How does a small helical protein grip a surface where exposed hydrophobic side chains lie among many acidic ones? Covering the former is favorable, but stripping water from the latter has a cost. That is the problem posed by this carrier domain-containing protein from Alphaproteobacteria. Each effect reported here rests on a modelled interface, so structures and outcomes alike are computed, not measured.

Target sequence: MTTTLDRICANPLILDLLGAPEAKPDPSLKLVEDFHLDSLDMVELAMALEEEFQVEIPDEDWENAADMSLTQVAELVDRRVAVEQAKVAARAEAVKGR

Starting minibinder, 88 residues: SEEQKELIKRFKEMTRELIEIVKKRLKELEEEGIESEDTEEAKEFVKEAEEVLAEEDGESDEALEERIKTLMKVLRTLFRYKRALEAQ

Here is the predicted structure of the unmutated complex.
């Protein structure tokens, strides 16, 4: 079974941003402290995640980015996916009621 | 600082590339006769993004940092329009 974290760590654009194109990164490592992502890298990461998972991740979700690990990024993505799936379900129910 | 100036250069280059992608998609939709709230908003924002790119960067560390924050927001917004237009 493929987890959100597995998908993140398999995305070649994300691996390239992390400097780990040949090895699965340790998910407990931190974006800023351990992977040394700068502001543009963080934007590129956010964009790659939104594309991979077809979600929107609001800017306020990144307020604590300096302390975030890859595990926490996966948790963030899981929350945004759940929001998107709830929207799709609500639209499908509304269409049925028409 | 020199790091800030280099970062701004990188943000600007990516912003220019994304503007071109959004413009291309807008042209495709226009040729198909597709017009929506998303196409109207994206056209307006592309003009705003081009104006931001045309502005001077400033010299102080504070001005450069503010410039970086502005470019971050512009880039994220352009990307969201790109995705919205792709869903048309």
């Amino acid at each position: 079974m493929t987890t959100t974290l597995d998908r993140i760590c398999a995305n070649p654009l994300i691996l390239d941003l992390l400097g780990a194109p040949e090895a699965k990164p340790d998910p407990s490592l931190k974006l800023v402290e351990d992977f040394h992502l700068d502001s543009l890298d963080m934007v590129e990461l956010a964009m790659a995640l939104e594309e991979e998972f077809q979600v929107e991740i609001p800017d306020e979700d990144w307020e604590n980015a300096a302390d975030m690990s890859l595990t926490q990024v996966a948790e963030l993505v899981d929350r945004r996916v759940a929001v998107e799936q709830a929207k799709v379900a609500a639209r499908a129910e509304a269409v049925k009621g028409r | 600082s020199e790091e800030q100036k280099e970062l701004i250069k990188r943000f600007k280059e990516m912003t220019r590339e994304l503007i071109e992608i959004v413009k291309k998609r807008l042209k495709e939709l226009e040729e198909e006769g597709i017009e929506s709230e998303d196409t109207e908003e994206a056209k307006e924002f592309v003009k705003e993004a081009e104006e931001v790119l045309a502005e001077e960067d400033g010299e102080s560390d504070e001005a450069l940092e503010e410039r970086i924050k502005t470019l971050m927001k512009v880039l994220r917004t352009l990307f969201r329009y790109k995705r919205a237009l792709e869903a048309q």

All mutations are in the binder, which faces the target with helices 1 and 3. Each variant is made from, and compared with, the current lead, initially the starting design.

## Variant 1

What does isoleucine in place of Arg10, in helix 1, do?

Prediction: Affinity decreases sharply. Arg10 forms a salt bridge with the target's Asp38 and rests against its Leu40. Isoleucine cannot pair with an acid, which may be why no reliable binding pose emerges.

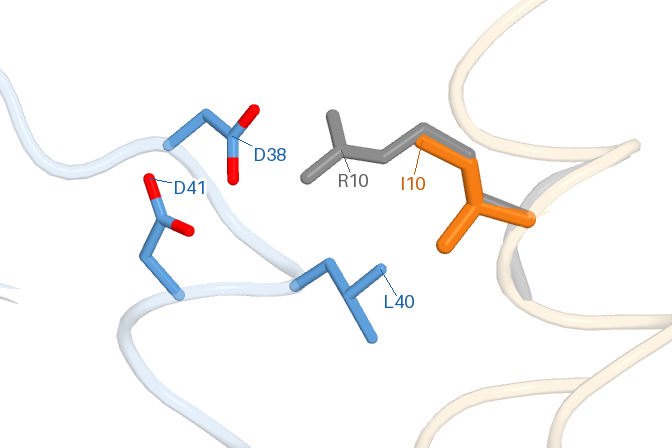
Isoleucine (orange) in place of Arg10 (gray), overlaid on the earlier pose, with target Asp38, Leu40 and Asp41 (blue). Throughout, dashed lines are the polar contacts of just the one model drawn; the discussion ignores those that don't recur across predictions.

## Variant 2

What follows from isoleucine in place of Met14 and threonine in place of Arg80?

Prediction: There is a large decrease in affinity, and the binder's placement becomes uncertain. Met14, in helix 1, lies against target Leu40 and Glu44. Arg80, in helix 3, pairs with target Glu50, Glu56 and Asp59 and hydrogen-bonds to the Ile57 backbone. Threonine is too short and uncharged to reproduce that network, though either mutation could be responsible.

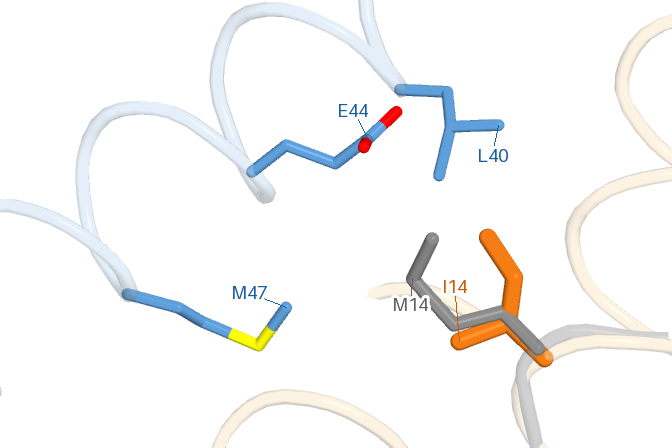
Isoleucine in place of Met14, overlaid on the earlier pose, with target Leu40, Glu44 and Met47.

## Variant 3

How does the binder fare with tyrosine in place of Met72 and valine in place of Arg80?

Prediction: Affinity decreases steeply, with no dependable pose. Flexible Met72, in helix 3, fits against target Val43, where a rigid ring might crowd. Valine also removes the charge at position 80, so the causes cannot be separated.

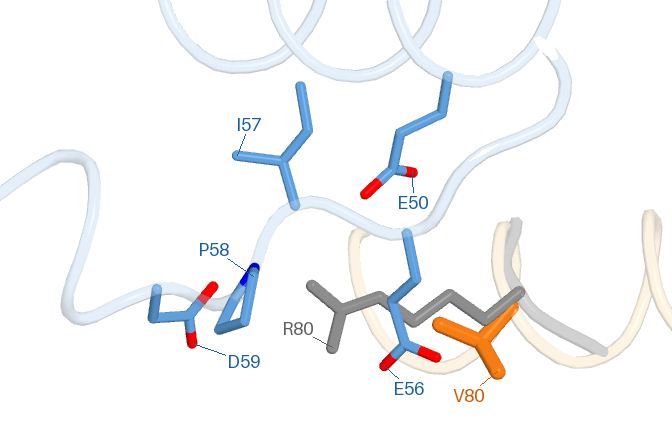
Valine in place of Arg80, overlaid on the earlier pose, with target Glu50, Glu56, Ile57 and Asp59.

## Variant 4

What is the effect of alanine in place of Leu7, in helix 1?

Prediction: A large decrease in affinity follows. Leu7 touches target Leu40, whereas the alanine variant has no well-defined pose. A lone methyl group may be too small to support packing at this end of the helix.

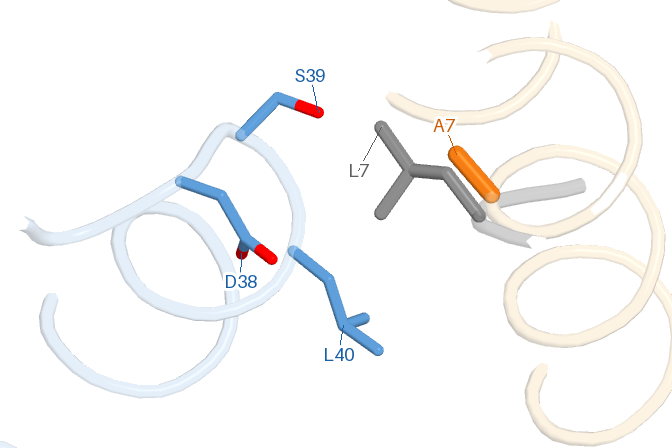
Alanine in place of Leu7, with target Asp38, Ser39 and Leu40.

## Variant 5

What happens with alanine in place of Arg10 and lysine in place of Arg83?

Prediction: Affinity decreases greatly, and the complex cannot be modelled reliably. Alanine gives up the salt bridge to target Asp38. Arg83, in helix 3, contacts target Gln54 and hydrogen-bonds to the Val55 backbone; lysine keeps the charge but has less reach. The change at position 10 might suffice, judging from variant 1.

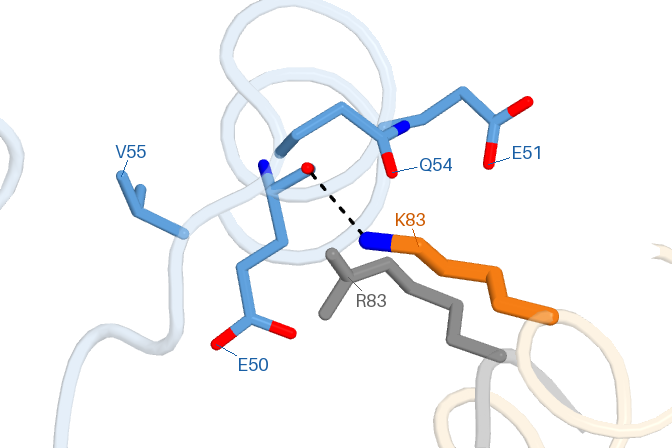
Lysine in place of Arg83, with target Glu50, Glu51, Gln54 and Val55.

## Variant 6

What comes of isoleucine in place of Leu7 and arginine in place of Phe11?

Prediction: The pair decreases affinity sharply and leaves the pose unresolved. Phe11, in helix 1, covers target Ser39, Leu40 and Val43. Putting a charge on that largely nonpolar patch seems more disruptive than reshaping residue 7, but neither is tested alone.

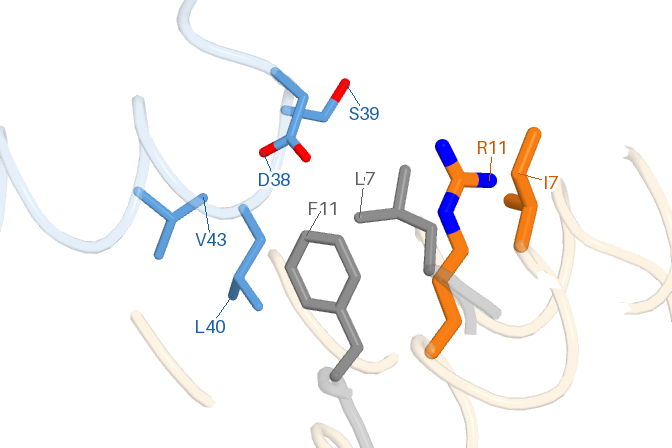
Arginine in place of Phe11 and isoleucine in place of Leu7, overlaid on the earlier pose, with target Ser39, Leu40 and Val43.

## Variant 7

How do lysine in place of Met14 and arginine in place of the binder's Glu51 affect binding?

Prediction: Affinity increases, and this variant becomes the current lead. Neither new side chain holds a steady target contact here, and position 51, in helix 2, had none before. Binder Leu75 and Phe79 gain contacts with target Met47 and Glu51 respectively, while Leu7 loses its hold on target Leu40. The direct contacts leave the gain unclear, but a more positive binder may suit this acidic target.

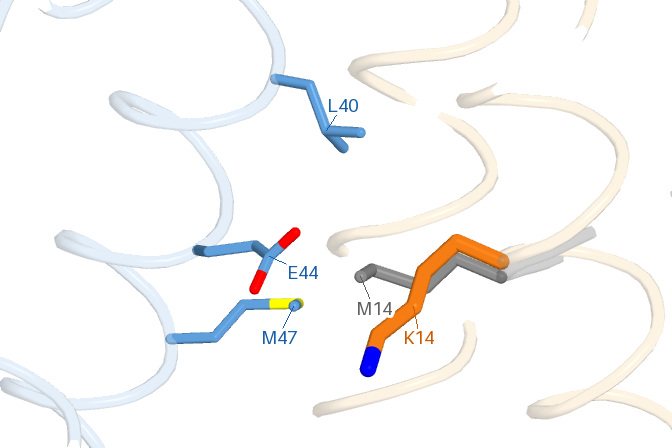
Lysine in place of Met14, with target Leu40, Glu44 and Met47.

## Variant 8

What results from valine in place of Lys14 and glutamate in place of Arg80?

Prediction: Affinity decreases by a wide margin, with no trustworthy pose. In the current lead, Arg80 contacts target Glu50, Glu56 and the Ile57 backbone. Glutamate there would probably repel the acids, while valine removes another positive charge; their shares are unknown.

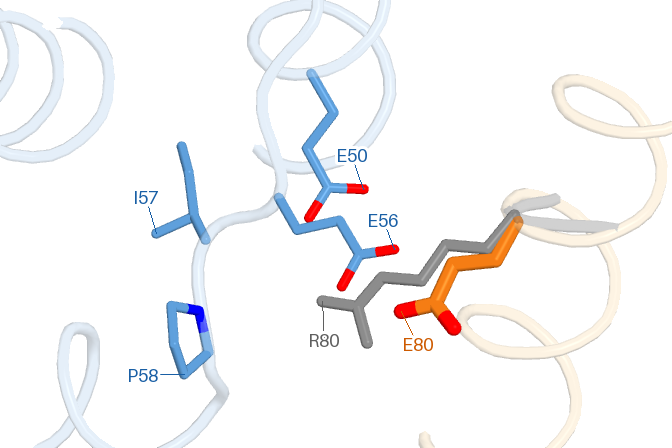
Glutamate in place of Arg80, overlaid on the earlier pose, with target Glu50, Glu56 and Ile57.

## Variant 9

What does glycine in place of Leu75, in helix 3, do?

Prediction: Affinity decreases. Leu75 nestles against target Val43 and Met47, whereas glycine only grazes Met47. The loss probably reflects missing hydrophobic contact, perhaps along with a less stable helix.

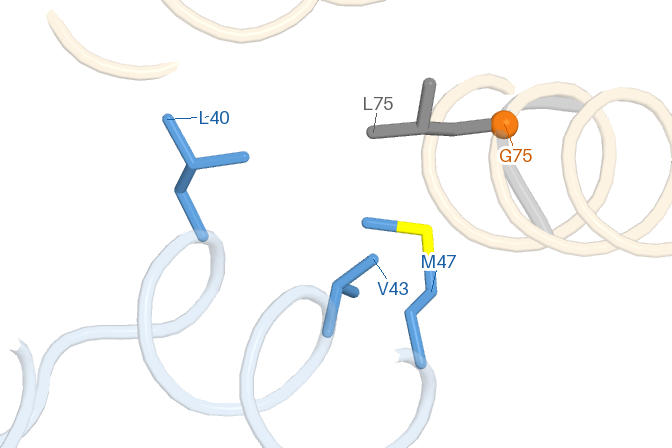
Glycine in place of Leu75, with target Leu40, Val43 and Met47.

## Variant 10

How does binding respond to histidine in place of Arg10 and isoleucine in place of Leu75?

Prediction: The decrease in affinity is large, and no convincing pose remains. Arg10 now pairs with both Asp38 and Asp41 of the target, a poor job for short, mostly neutral histidine. Isoleucine stays hydrophobic but branches near the backbone, which could also disturb the fit against target Val43 and Met47.

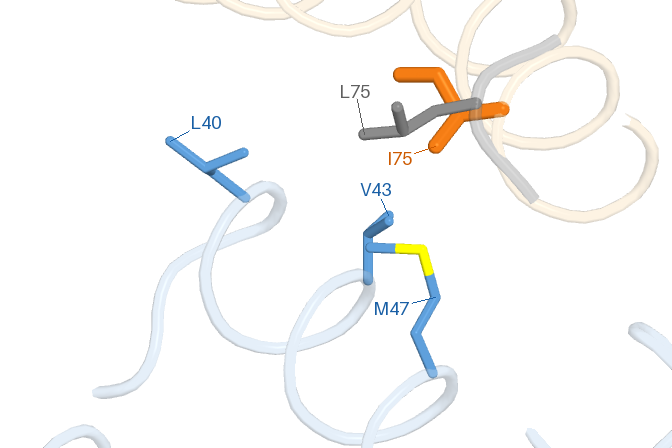
Isoleucine in place of Leu75, with target Leu40, Val43 and Met47.

## Variant 11

What happens with tyrosine in place of Met72 and leucine in place of Phe79?

Prediction: Affinity decreases steeply, leaving the binding mode uncertain. Phe79, in helix 3, spreads across target Met47 and Glu51, and leucine offers less surface. Tyrosine may crowd target Val43, but both variants carrying it have a second mutation, so its role is unproven.

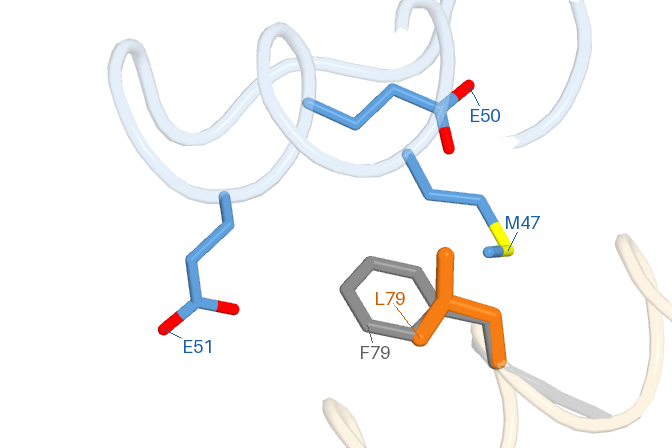
Leucine in place of Phe79, overlaid on the earlier pose, with target Met47, Glu50 and Glu51.

## Variant 12

What follows from lysine in place of Arg10 and tyrosine in place of Arg83?

Prediction: Affinity undergoes a large decrease. Lysine keeps the bridge to target Asp38 but loses Asp41 and Leu40. Tyrosine leans on target Met47 and Glu51, giving up arginine's salt bridge to Glu51 and hydrogen bonds to Gln54 and the Glu50 and Val55 backbones. The pose shifts, and binder Leu75 leaves target Val43 and Met47. The new contacts that form apparently cannot compensate.

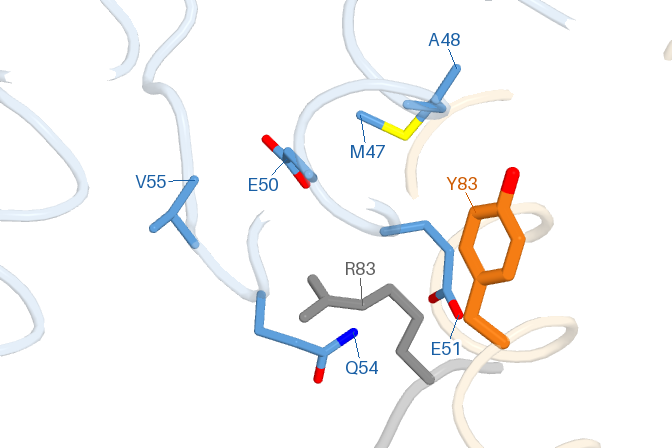
Tyrosine in place of Arg83, with target Met47, Glu50, Glu51, Gln54 and Val55.

## Variant 13

What is the effect of lysine in place of Phe11 and glutamate in place of Lys73?

Prediction: Together they decrease affinity sharply, and the pose becomes unreliable. Lysine brings charge to the target patch around Leu40 and Val43. Lys73, in helix 3, only brushes target Asp59, but glutamate could repel it. Either change may contribute.

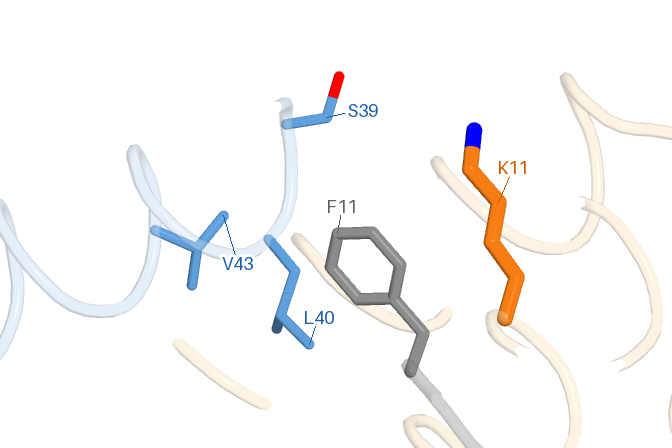
Lysine in place of Phe11, overlaid on the earlier pose, with target Ser39, Leu40 and Val43.

## Variant 14

How does the binder fare with tyrosine in place of Leu18 and lysine in place of Arg67?

Prediction: An increase in affinity makes this the current lead. Leu18, in helix 1, has no steady target contact, but tyrosine reaches target Met47, although binder Phe79 lets go of target Glu51. Position 67, in helix 3, makes no steady contact either way. The ring's meeting with methionine is the likelier cause, though it is not isolated.

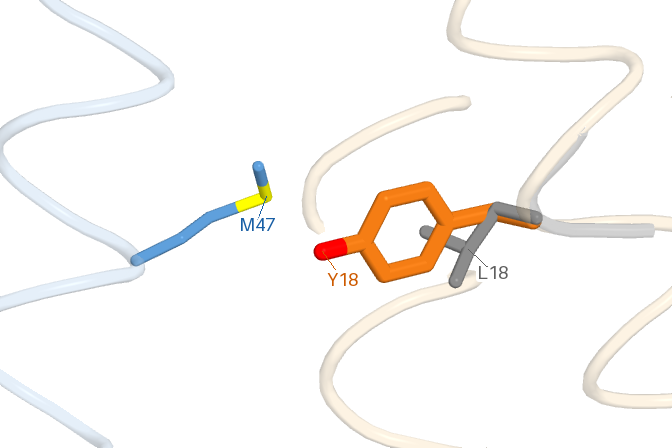
Tyrosine in place of Leu18, with target Met47.

## Variant 15

What does methionine in place of Arg76, in helix 3, do?

Prediction: Affinity increases, and the mutation is carried forward. Arg76 pairs with target Glu50 and Asp59 and hydrogen-bonds to the Ile57 backbone. Methionine trades these for a fit against target Ala46, Met47 and Glu50. Binder Phe79 gains target Glu50, while Leu75 loses target Met47. Nonpolar packing here seems worth more than salt bridges, perhaps because binder Arg80 already serves Glu50 and Ile57.

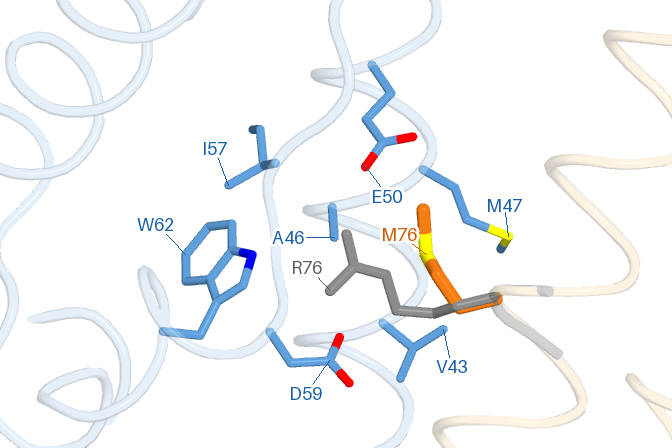
Methionine in place of Arg76, with target Ala46, Met47, Glu50, Ile57 and Asp59.

## Variant 16

What comes of methionine in place of Phe11 and phenylalanine in place of Ile68?

Prediction: The result is a decrease in affinity. Methionine retains target Leu40 but not Ser39 or Val43. The new ring in helix 3 settles on target Ser39, which Ile68 scarcely reaches. Despite some gains elsewhere, binder Arg10 loses target Asp41, Tyr18 loses Met47, and Met72 loses Ser39. This suggests poorer seating of helix 1, from either mutation or both.

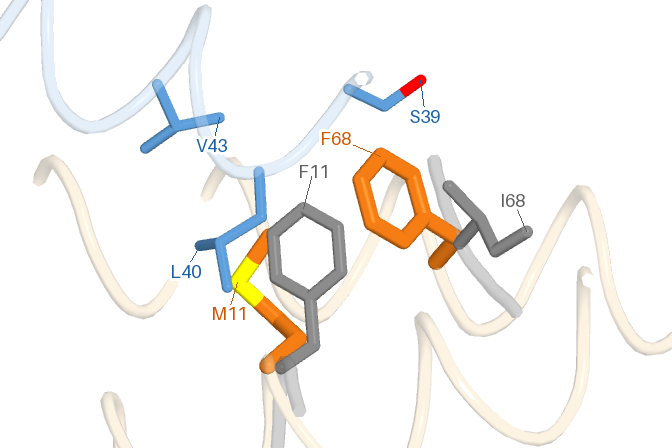
Methionine in place of Phe11 and phenylalanine in place of Ile68, with target Ser39, Leu40 and Val43.

## Variant 17

How does valine in place of Leu7 affect binding?

Prediction: Affinity is essentially unchanged, and the current lead stays. Leu7 now only skims target Asp38, Ser39 and Leu40, and valine skims Asp38, so little is lost. The earlier alanine result may reflect its smaller size or the closer contact Leu7 makes in the starting design.

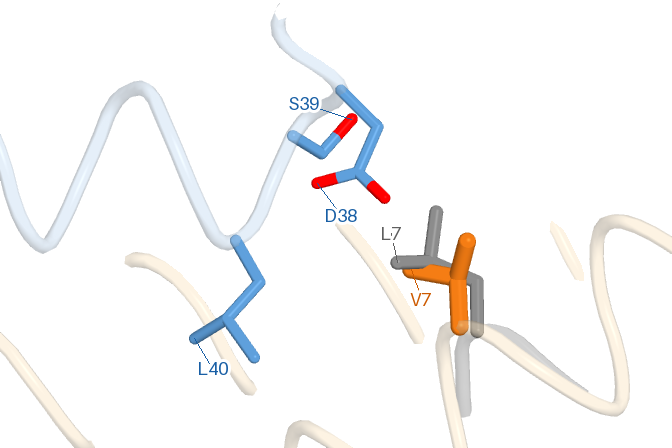
Valine in place of Leu7, with target Asp38, Ser39 and Leu40.

## What the target asks of a binder

The best design is variant 15, which carries Lys14, Tyr18, Arg51, Lys67 and Met76. Its predicted affinity is far above that of the start, and its interface is modelled with confidence.

Final sequence: SEEQKELIKRFKEKTREYIEIVKKRLKELEEEGIESEDTEEAKEFVKEAERVLAEEDGESDEALEEKIKTLMKVLMTLFRYKRALEAQ

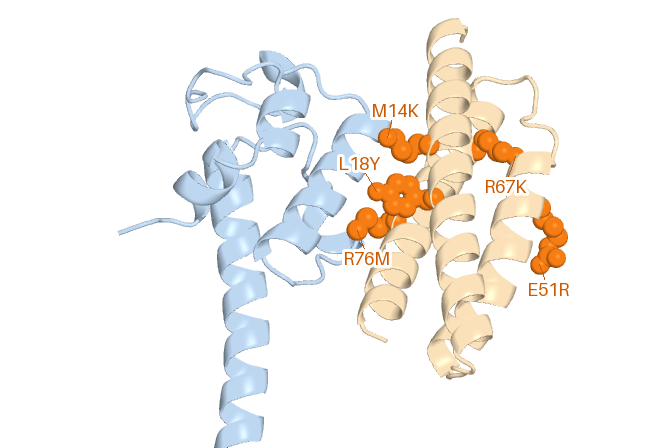
The final complex, with the target pale blue, the binder pale orange and side chains that differ from the start as orange spheres.

The predictions favor a hydrophobic center flanked by positive charges. In the center, the binder's aromatic Phe11 and aliphatic Met72 and Leu75 cover the target's Leu40 and Val43 patch. Its Tyr18 and Phe79 rings and flexible Met76 surround target Met47.

On one flank, binder Arg10 pairs with target Asp38 and Asp41, and Lys14, in the final model, with target Glu44. On the other, binder Arg80 and Arg83 engage target Glu50, Glu51, Gln54 and nearby backbone.

The predictions argue against removing those arginines, putting charge at position 11, or paring position 7 or 75 down to alanine or glycine respectively. The evidence at positions 11, 72, 79, 80 and 83 comes only from paired mutations and is less certain. Not every salt bridge needs keeping, however: at position 76, nonpolar packing is predicted to serve better.